# Mutations in a minibinder against a TY-Chap central domain-containing protein

The target was a TY-Chap central domain-containing protein, possibly a single domain of it.

Target sequence: MMEFETEQQKQVFERILPWVYAVFDKASVSVHEDKPLVRITFGSAFVVVNVYPWRDDAVVNVRSYVVTNTEITPDLMFFLLRENDDMRFGAFGIDEENDIFFEYAIVGSTCDQPELKAAVGAVAFTADEYDDQIVERWGGERAIDR

Starting binder sequence: DSEVYERLREFLKKFIDEEEAEKLFNELVSLQYDGDSLKAVLRKLSPEELKELRRLFEDVIDVVIEEEREAQQ

The two are predicted to dock like this:
């Protein structure tokens, strides 16, 4: 059973889910059993759309992991930071396990279908663009290969 | 904007033949591309060319959003 923390989170998730099915191949889409979270395989990337509460609204968070098990060296950190300065949509980050992701956040109440489609596309494209580069130079594995 | 689309077409033609370029162009503009096809092109690009392609794609995304919103009116 899907669990929501707020009514706004629920309303945003229920509004975007039909758009996900309308835009993406149903075989590429997986909805989490208990959380307002959707997984989309797109291009050679695995994109997660997560809707979480924010003030009296919600955030539609679009994230793709890029590389796992890489060495987070000073050179890699500076590379990611400098590349972030050139991004129109989103930014790289690392999580608690030092896995590299690319992420873009959208205000839930004003999100429309074209914006969601574009966000997933931009995040997937950037993950595809950078995963081989990072693995070649700093090791690890492409996230899509796991 | 047809100018943005034409820039993307011309960019792709530098690296792949015209038929392949038109196919990938259409996939990118639809925001529904085959990952293996995209990766094949990406592997041919220098770091600076990769940035150029991403910036072009970002411009394409802007145009696609506007066109789809207008179509919904």
């Amino acid at each position: 059973m899907m669990e929501f923390e707020t009514e706004q989170q629920k309303q945003v998730f229920e509004r975007i889910l039909p758009w996900v099915y309308a835009v993406f191949d149903k075989a590429s889409v997986s909805v989490h059993e208990d959380k307002p979270l959707v997984r989309i395989t797109f291009g050679s990337a695995f994109v997660v759309v997560n809707v979480y509460p924010w003030r009296d609204d919600a955030v539609v968070n679009v994230r793709s992991y890029v590389v796992t098990n890489t060495e987070i060296t000073p050179d890699l950190m500076f590379f990611l930071l400098r590349e972030n300065d050139d991004m129109r949509f989103g930014a790289f980050g690392i999580d608690e396990e030092n896995d590299i992701f690319f992420e873009y956040a959208i205000v839930g109440s004003t999100c429309d279908q074209p914006e969601l489609k574009a966000a997933v596309g931009a995040v997937a494209f950037t993950a595809d663009e950078y995963d081989d580069q990072i693995v070649e130079r700093w090791g690890g594995e492409r996230a899509i290969d796991r | 904007d047809s100018e943005v689309y034409e820039r993307l077409r011309e960019f792709l033609k530098k690296f792949i033949d015209e038929e392949e370029a038109e196919k990938l162009f259409n996939e990118l503009v639809s925001l529904q591309y085959d990952g293996d096809s995209l990766k094949a092109v990406l592997r041919k690009l220098s770091p600076e060319e990769l940035k150029e392609l991403r910036r072009l794609f970002e411009d394409v995304i802007d145009v696609v959003i506007e066109e789809e919103r207008e179509a919904q009116q």

All structures and binding outcomes here came from computational prediction rather than measurement.

## L31F/L42F

In the starting binder, loop residue Leu31 lay against target Lys117 and Ala118, and Leu42 in helix 3 touched target Glu129. Replacing both with phenylalanine gave a large predicted loss. The variant could not be placed reliably on the target, so its contacts offered no explanation.

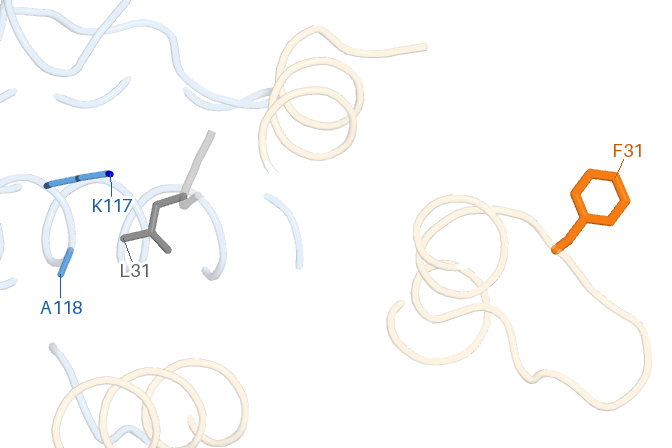
L31F overlaid on the earlier pose near target Lys117 and Ala118, with the old side chain gray, the new one orange and target residues blue. In every panel, a dashed line is a polar contact in that particular model; the discussion ignores those that don't recur across predictions.

## Q32L/I65L

Binder loop residue Gln32 hydrogen-bonded to the backbone of target Val23, while Ile65 in helix 4 rested on target Pro114 and Ala118. Changing both to leucine was computed to be strongly unfavorable. No dependable binding mode emerged. A leucine side chain cannot form the glutamine's hydrogen bond, which may have contributed.

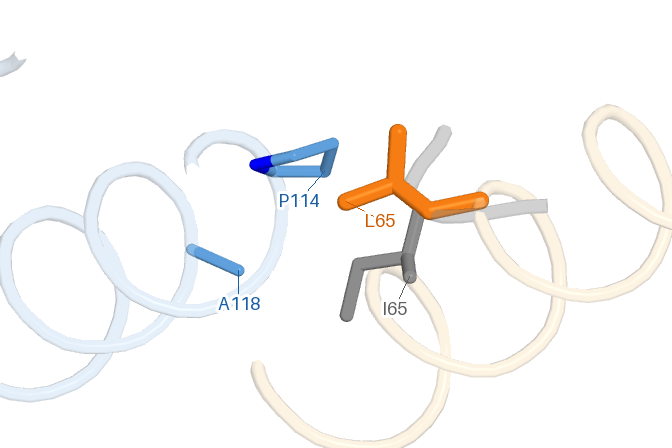
I65L overlaid on the earlier pose, with target Pro114 and Ala118.

## L31F/D62E

This design again replaced binder Leu31, beside target Lys117 and Ala118, and lengthened Asp62, the helix 4 partner of target Arg88. Predicted binding was essentially unchanged, and the starting binder was kept. Phe31 touched target Lys117 and Gly121, and Glu62 preserved the salt bridge. Phenylalanine at position 31 could therefore be accommodated in this combination.

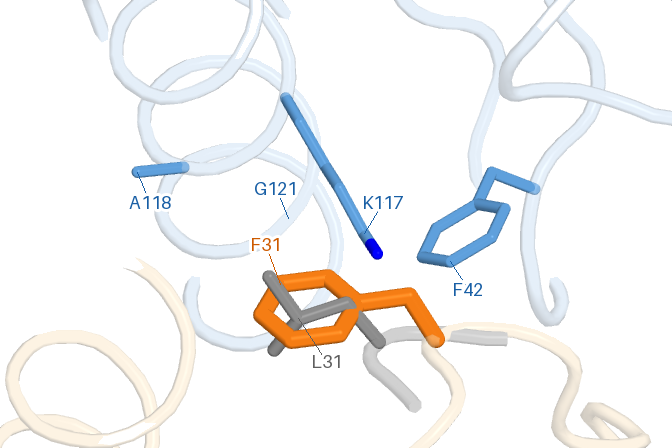
L31F with target Phe42, Lys117, Ala118 and Gly121.

## V4A/L50A

Binder Val4 in helix 1 had no consistent target contact, whereas Leu50 in helix 4 touched target Glu129 and Gln133. Shortening both to alanine produced a predicted gain, making this the best design so far. Ala50 touched only Glu129, and binder Leu42 shifted its contact from target Glu129 to Asp128. Less hydrophobic bulk may have suited this polar patch, although a contribution from V4A could not be excluded.

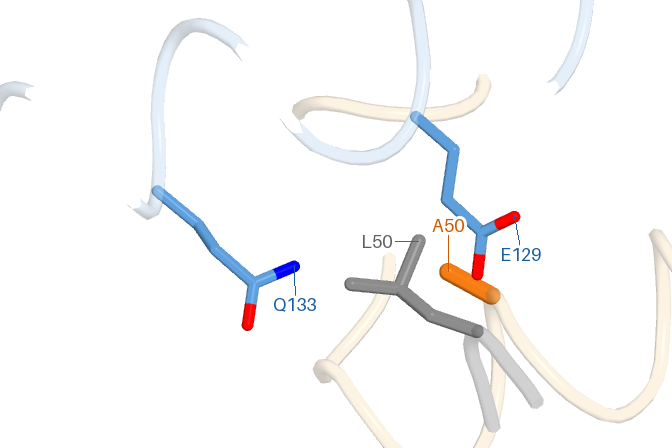
L50A with target Glu129 and Gln133.

## L42F/I65L

With V4A/L50A carried forward, binder Leu42 touched target Asp128, and Ile65 touched target Pro114 and Ala118. Substituting phenylalanine and leucine, respectively, was computed to be neutral, and neither was retained. Phe42 spread across target Phe125, Asp128 and Glu129, while Leu65 kept the same partners. The tolerance of I65L here pointed toward Q32L in the earlier loss, although the backgrounds differed.

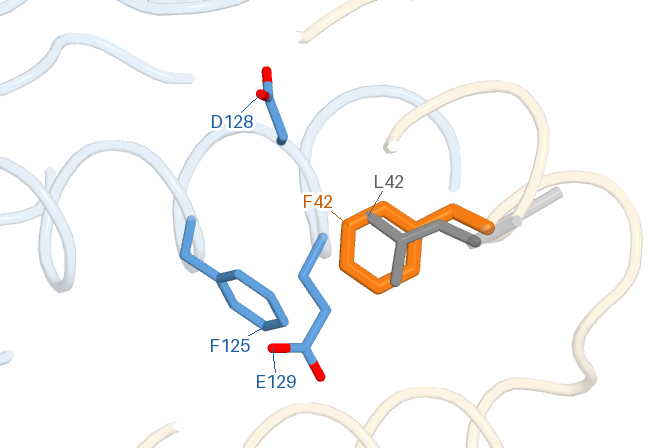
L42F with target Phe125, Asp128 and Glu129.

## Q32L/R54Y

Binder Gln32 hydrogen-bonded to the target Val23 backbone. Arg54 in helix 4 formed salt bridges with target Asp86 and Glu129, hydrogen-bonded to Tyr130 and the Asp86 backbone, and lay against Met87, Phe125 and Glu129. Together, the mutations brought a large predicted loss, leaving the complex without a trustworthy arrangement. Losing either the glutamine's hydrogen bond or the arginine's charged network could have been responsible.

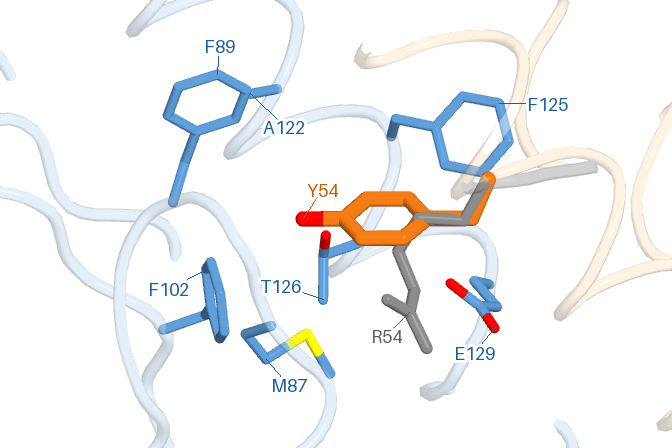
R54Y overlaid on the earlier pose, with target residues including Met87, Phe125, Thr126 and Glu129.

## L31F/L42F on the V4A/L50A background

Phenylalanines again replaced binder Leu31, beside target Lys117 and Ala118, and Leu42, now beside target Asp128. The pair was computed to be highly unfavorable, and its placement was uncertain. Each had been tolerated with a different partner mutation, suggesting that the binder could accommodate one added ring but not both.

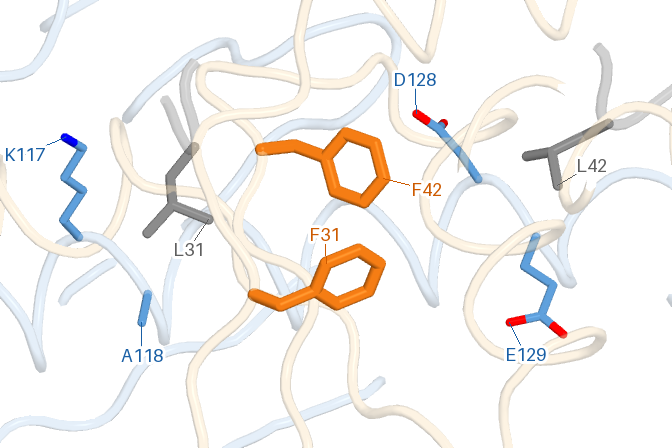
L31F/L42F overlaid on the earlier pose, with target Lys117, Ala118, Asp128 and Glu129.

## Q32N/Y33F

In the binder loop, Gln32 hydrogen-bonded to target Val23, while Tyr33 touched target Phe42 and Phe125 and hydrogen-bonded to the Gly121 and Phe125 backbones. The mutations made little predicted difference and were set aside. Asn32 only grazed target Val23 and Phe42, and Phe33 lay against target Phe42, Gly121, Ala124 and Phe125. Neither residue's hydrogen bonding appeared essential, so polarity at position 32 may have mattered more than the particular bond.

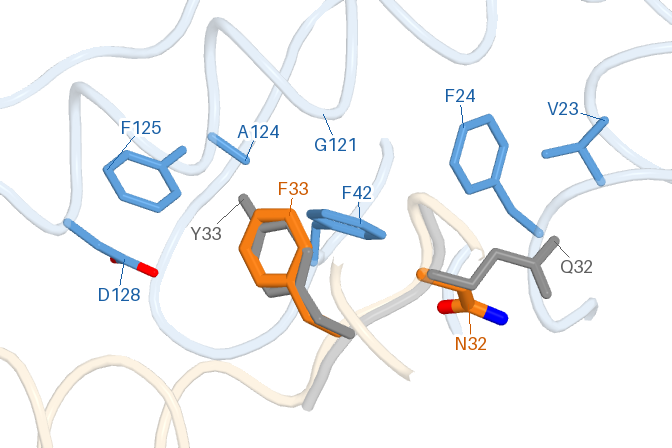
Q32N/Y33F with target residues including Val23, Phe42, Gly121 and Phe125.

## S30W/L53R

The backbone of binder Ser30 in helix 2 hydrogen-bonded to target Lys117, and Leu53 in helix 4 touched target Phe125. A large predicted loss followed their replacement with tryptophan and arginine. Trp30 scarcely reached Lys117, and Arg53 traded the Phe125 contact for a salt bridge with target Glu129. Binder Gln32 also lost its hydrogen bond. The new charge pair probably could not offset poorer cover of Phe125 and a disturbed loop.

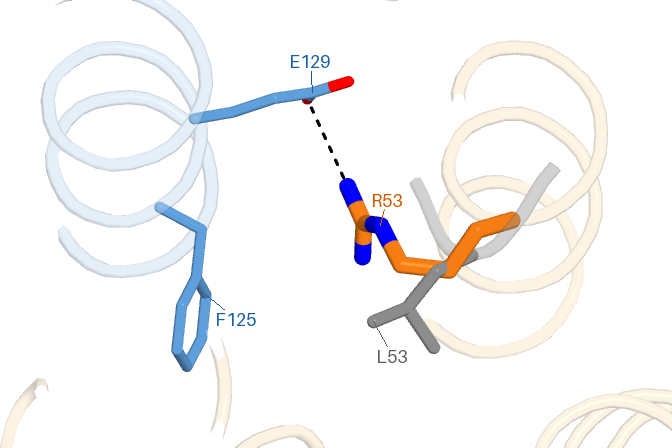
L53R with target Phe125 and Glu129.

## Y33P/R55H

Binder Tyr33 lay against target Phe42 and Phe125 and bonded to the target backbone, while Arg55 in helix 4 formed a salt bridge with target Asp86. Introducing proline and histidine was computed to be favorable, and this became the best design so far. Pro33 retained both phenylalanine contacts, His55 hydrogen-bonded to Asp86, and binder Gln32 gained contact with target Phe24. Proline may have stiffened the loop in a suitable shape, but the mutations were not tested separately.

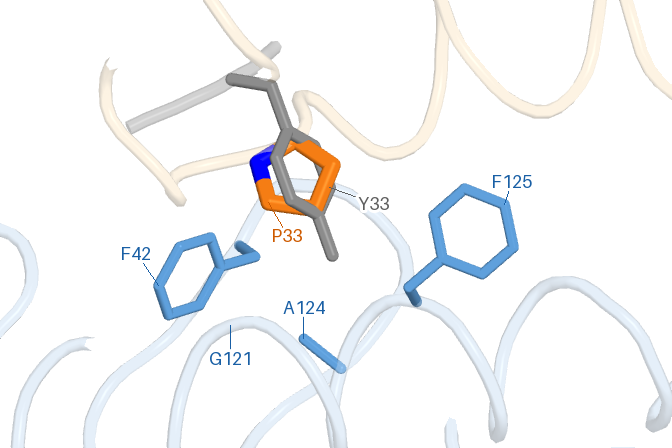
Y33P with target Phe42, Gly121, Ala124 and Phe125.

## L38A/I65M

In the binder now carrying V4A/Y33P/L50A/R55H, Leu38 in helix 3 touched target Phe125, and Ile65 touched target Pro114 and Ala118. Alanine and methionine at these respective positions left predicted binding about level and were not adopted. Ala38 still reached Phe125, while Met65 added target Phe89. Both sites seemed to accept nonpolar side chains of varying size.

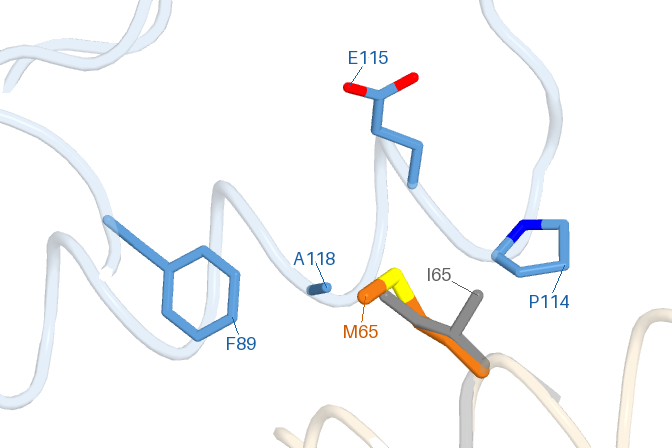
I65M with target Phe89, Pro114, Glu115 and Ala118.

## L31E/L42V

Binder Leu31, against target Lys117 and Ala118, became glutamate, and Leu42, against target Asp128, became valine. The result was a large predicted loss. Both new residues made only marginal contact, and binder Leu28 and Gln32 lost interactions with target Phe125 and Val23, respectively. Glu31 formed no salt bridge with Lys117, suggesting that nonpolar contact served this site better than an opposing charge.

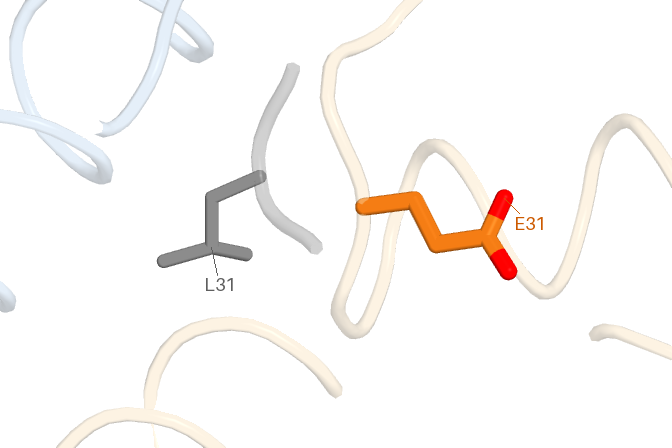
L31E with the old binder overlaid on the new pose and no target residue close enough to be drawn.

## E58K/E68N

In binder helix 4, Glu58 lay against target Arg88 and Phe89, hydrogen-bonding to the Arg88 backbone and also to Arg88 through its own backbone. Glu68 touched target Pro114 and formed a salt bridge with Lys117. Replacing these acids was computed to be strongly unfavorable. Lys58 and Asn68 kept the surface contacts but lost the hydrogen bonds and salt bridge. The basic target residues probably favored acidic partners, though the cost could not be apportioned.

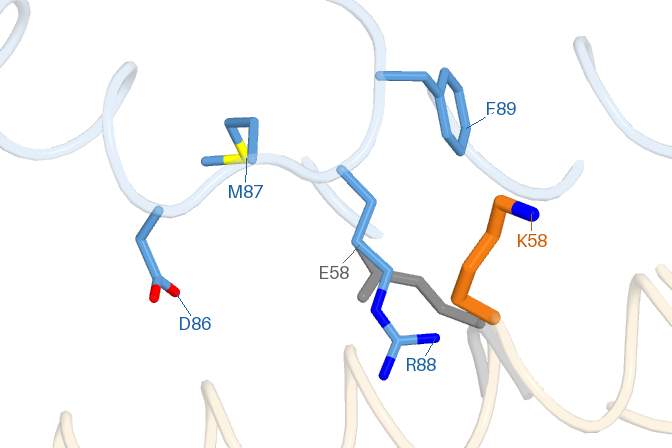
E58K with target Asp86, Met87, Arg88 and Phe89.

## L31Q/A50R

Glutamine replaced binder Leu31, next to target Lys117 and Ala118, and arginine replaced Ala50, next to target Glu129. This design showed a predicted loss. Gln31 touched target Phe42 and Lys117 but not Ala118, and Arg50 met Glu129 without forming a salt bridge. Reduced hydrophobicity at position 31 and renewed bulk at position 50 were both plausible causes.

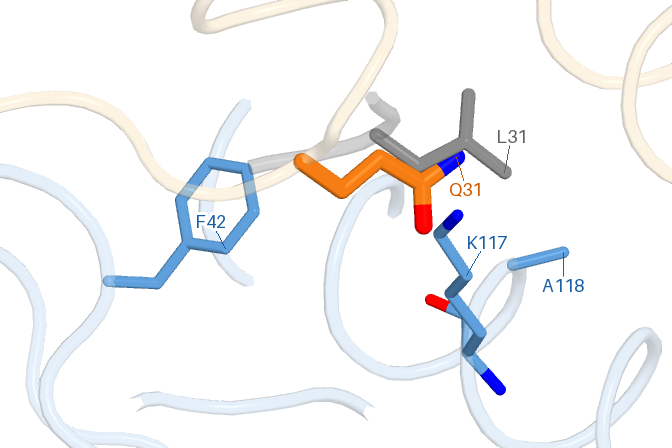
L31Q with target Phe42, Lys117 and Ala118.

## L42K/A50D

Charges were introduced at binder Leu42 and Ala50, which touched target Asp128 and Glu129, respectively. The predicted loss was large. Lys42 lay against Glu129 without a salt bridge, and Asp50 brought its negative charge close to the same glutamate. Repulsion likely contributed, perhaps alongside the removal of a nonpolar side chain at position 42.

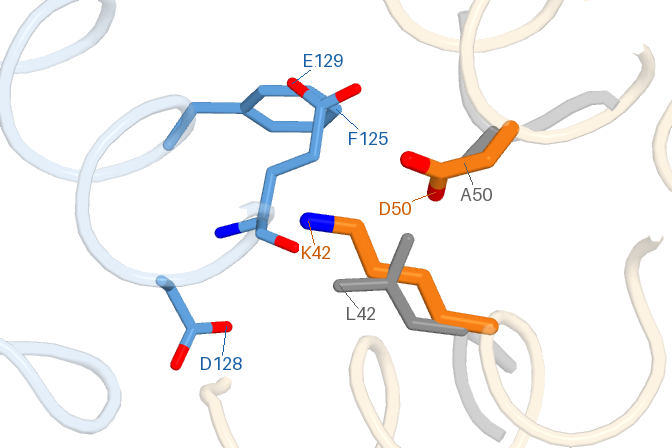
L42K/A50D with target Phe125, Asp128 and Glu129.

## P33H/R54Y

Binder Pro33 touched target Phe42 and Phe125, and Arg54 bridged target Asp86 and Glu129. Their replacement with histidine and tyrosine was computed to be unfavorable. His33 hydrogen-bonded to target Asp128 but left Phe42. Tyr54 kept the contacts with target Met87, Phe125 and Glu129 and hydrogen-bonded to Thr126, but could form no salt bridges. Both designs containing R54Y fared worse, consistent with a preference for positive charge here.

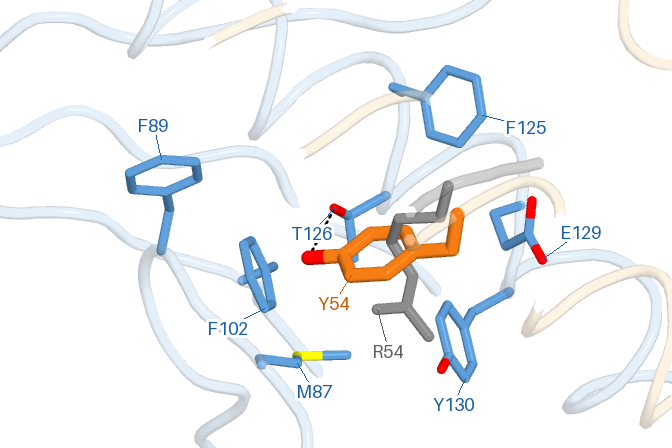
R54Y with target residues including Met87, Phe125, Thr126, Glu129 and Tyr130.

## E27Q/S30A

In binder helix 2, Glu27 lacked a persistent target contact, and Ser30 now only brushed target Lys117. Changing them to glutamine and alanine was computed to be neutral, so neither was carried forward. The contacts stayed as sparse as before, as expected for modest changes at the interface edge.

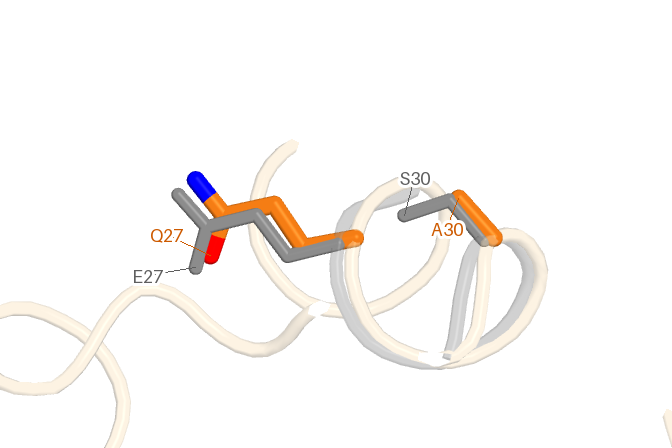
E27Q/S30A with no target residue close enough to be drawn.

## P33F/A50R

Larger residues replaced binder Pro33, against target Phe42 and Phe125, and Ala50, against target Glu129. A predicted loss resulted. Phe33 added target Gly121 and Ala124, whereas Arg50 only skimmed target Glu129 and Gln133. Phenylalanine had earlier roughly matched tyrosine at position 33, so this design may have surrendered an advantage of proline, of the small residue at position 50, or of both.

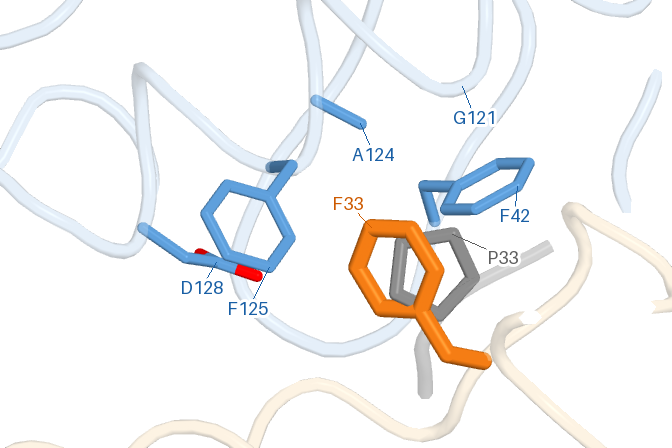
P33F with target Phe42, Gly121, Ala124, Phe125 and Asp128.

## L38M/E58L

Binder Leu38 touched target Phe125, and Glu58 hydrogen-bonded to target Arg88 while resting on Phe89. Methionine and leucine at these respective sites were computed to be highly unfavorable. Met38 added target Phe42 and Asp128, and Leu58 added target Ala122 but lost the side-chain hydrogen bond to the Arg88 backbone. Both replacements of Glu58 removed this bond and accompanied large losses, suggesting that extra nonpolar contact was a poor substitute.

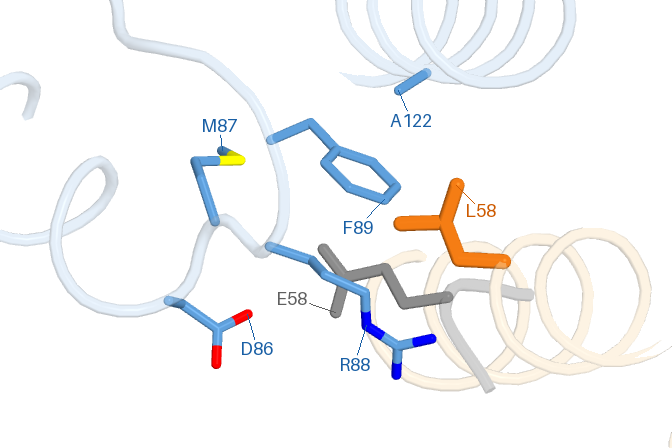
E58L with target Asp86, Met87, Arg88, Phe89 and Ala122.

## Overall best design and target preferences

The best design carried V4A/Y33P/L50A/R55H, with a confidently modelled interface and a large predicted gain over the starting binder.

Final binder sequence: DSEAYERLREFLKKFIDEEEAEKLFNELVSLQPDGDSLKAVLRKLSPEEAKELRHLFEDVIDVVIEEEREAQQ

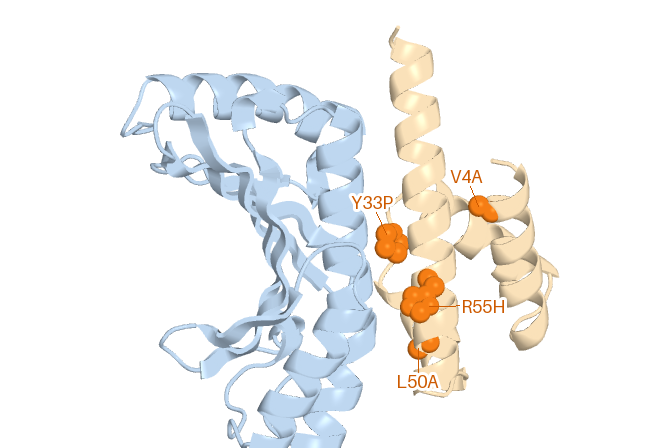
The whole final complex, with the target pale blue, the binder pale orange and side chains differing from the start as orange spheres.

The predictions favored nonpolar cover of target Phe125, supplied by binder Leu28, Pro33, Leu38, Leu53 and Phe57, with binder Leu31, Ile61 and Ile65 around target Ala118. They also favored a polar residue at binder position 32, proline at 33 and alanine at 50. Because mutations came in pairs, these individual preferences remained inferences.

Around this core, the predictions favored complementary polar groups, especially binder Arg54 between target Asp86 and Glu129, and binder Glu58 at the target Arg88 backbone. Binder Lys39, Lys51, His55 and Arg69 met target acids, while binder Asp59, Asp62 and Glu68 paired with target Arg88 or Lys117.

The predictions argued against replacing binder Arg54 or Glu58, placing polar residues at 31 or leucine at 32, introducing charge at 42, 50 or 53, and combining phenylalanines at 31 and 42. Broader contact alone did not reliably improve predicted binding.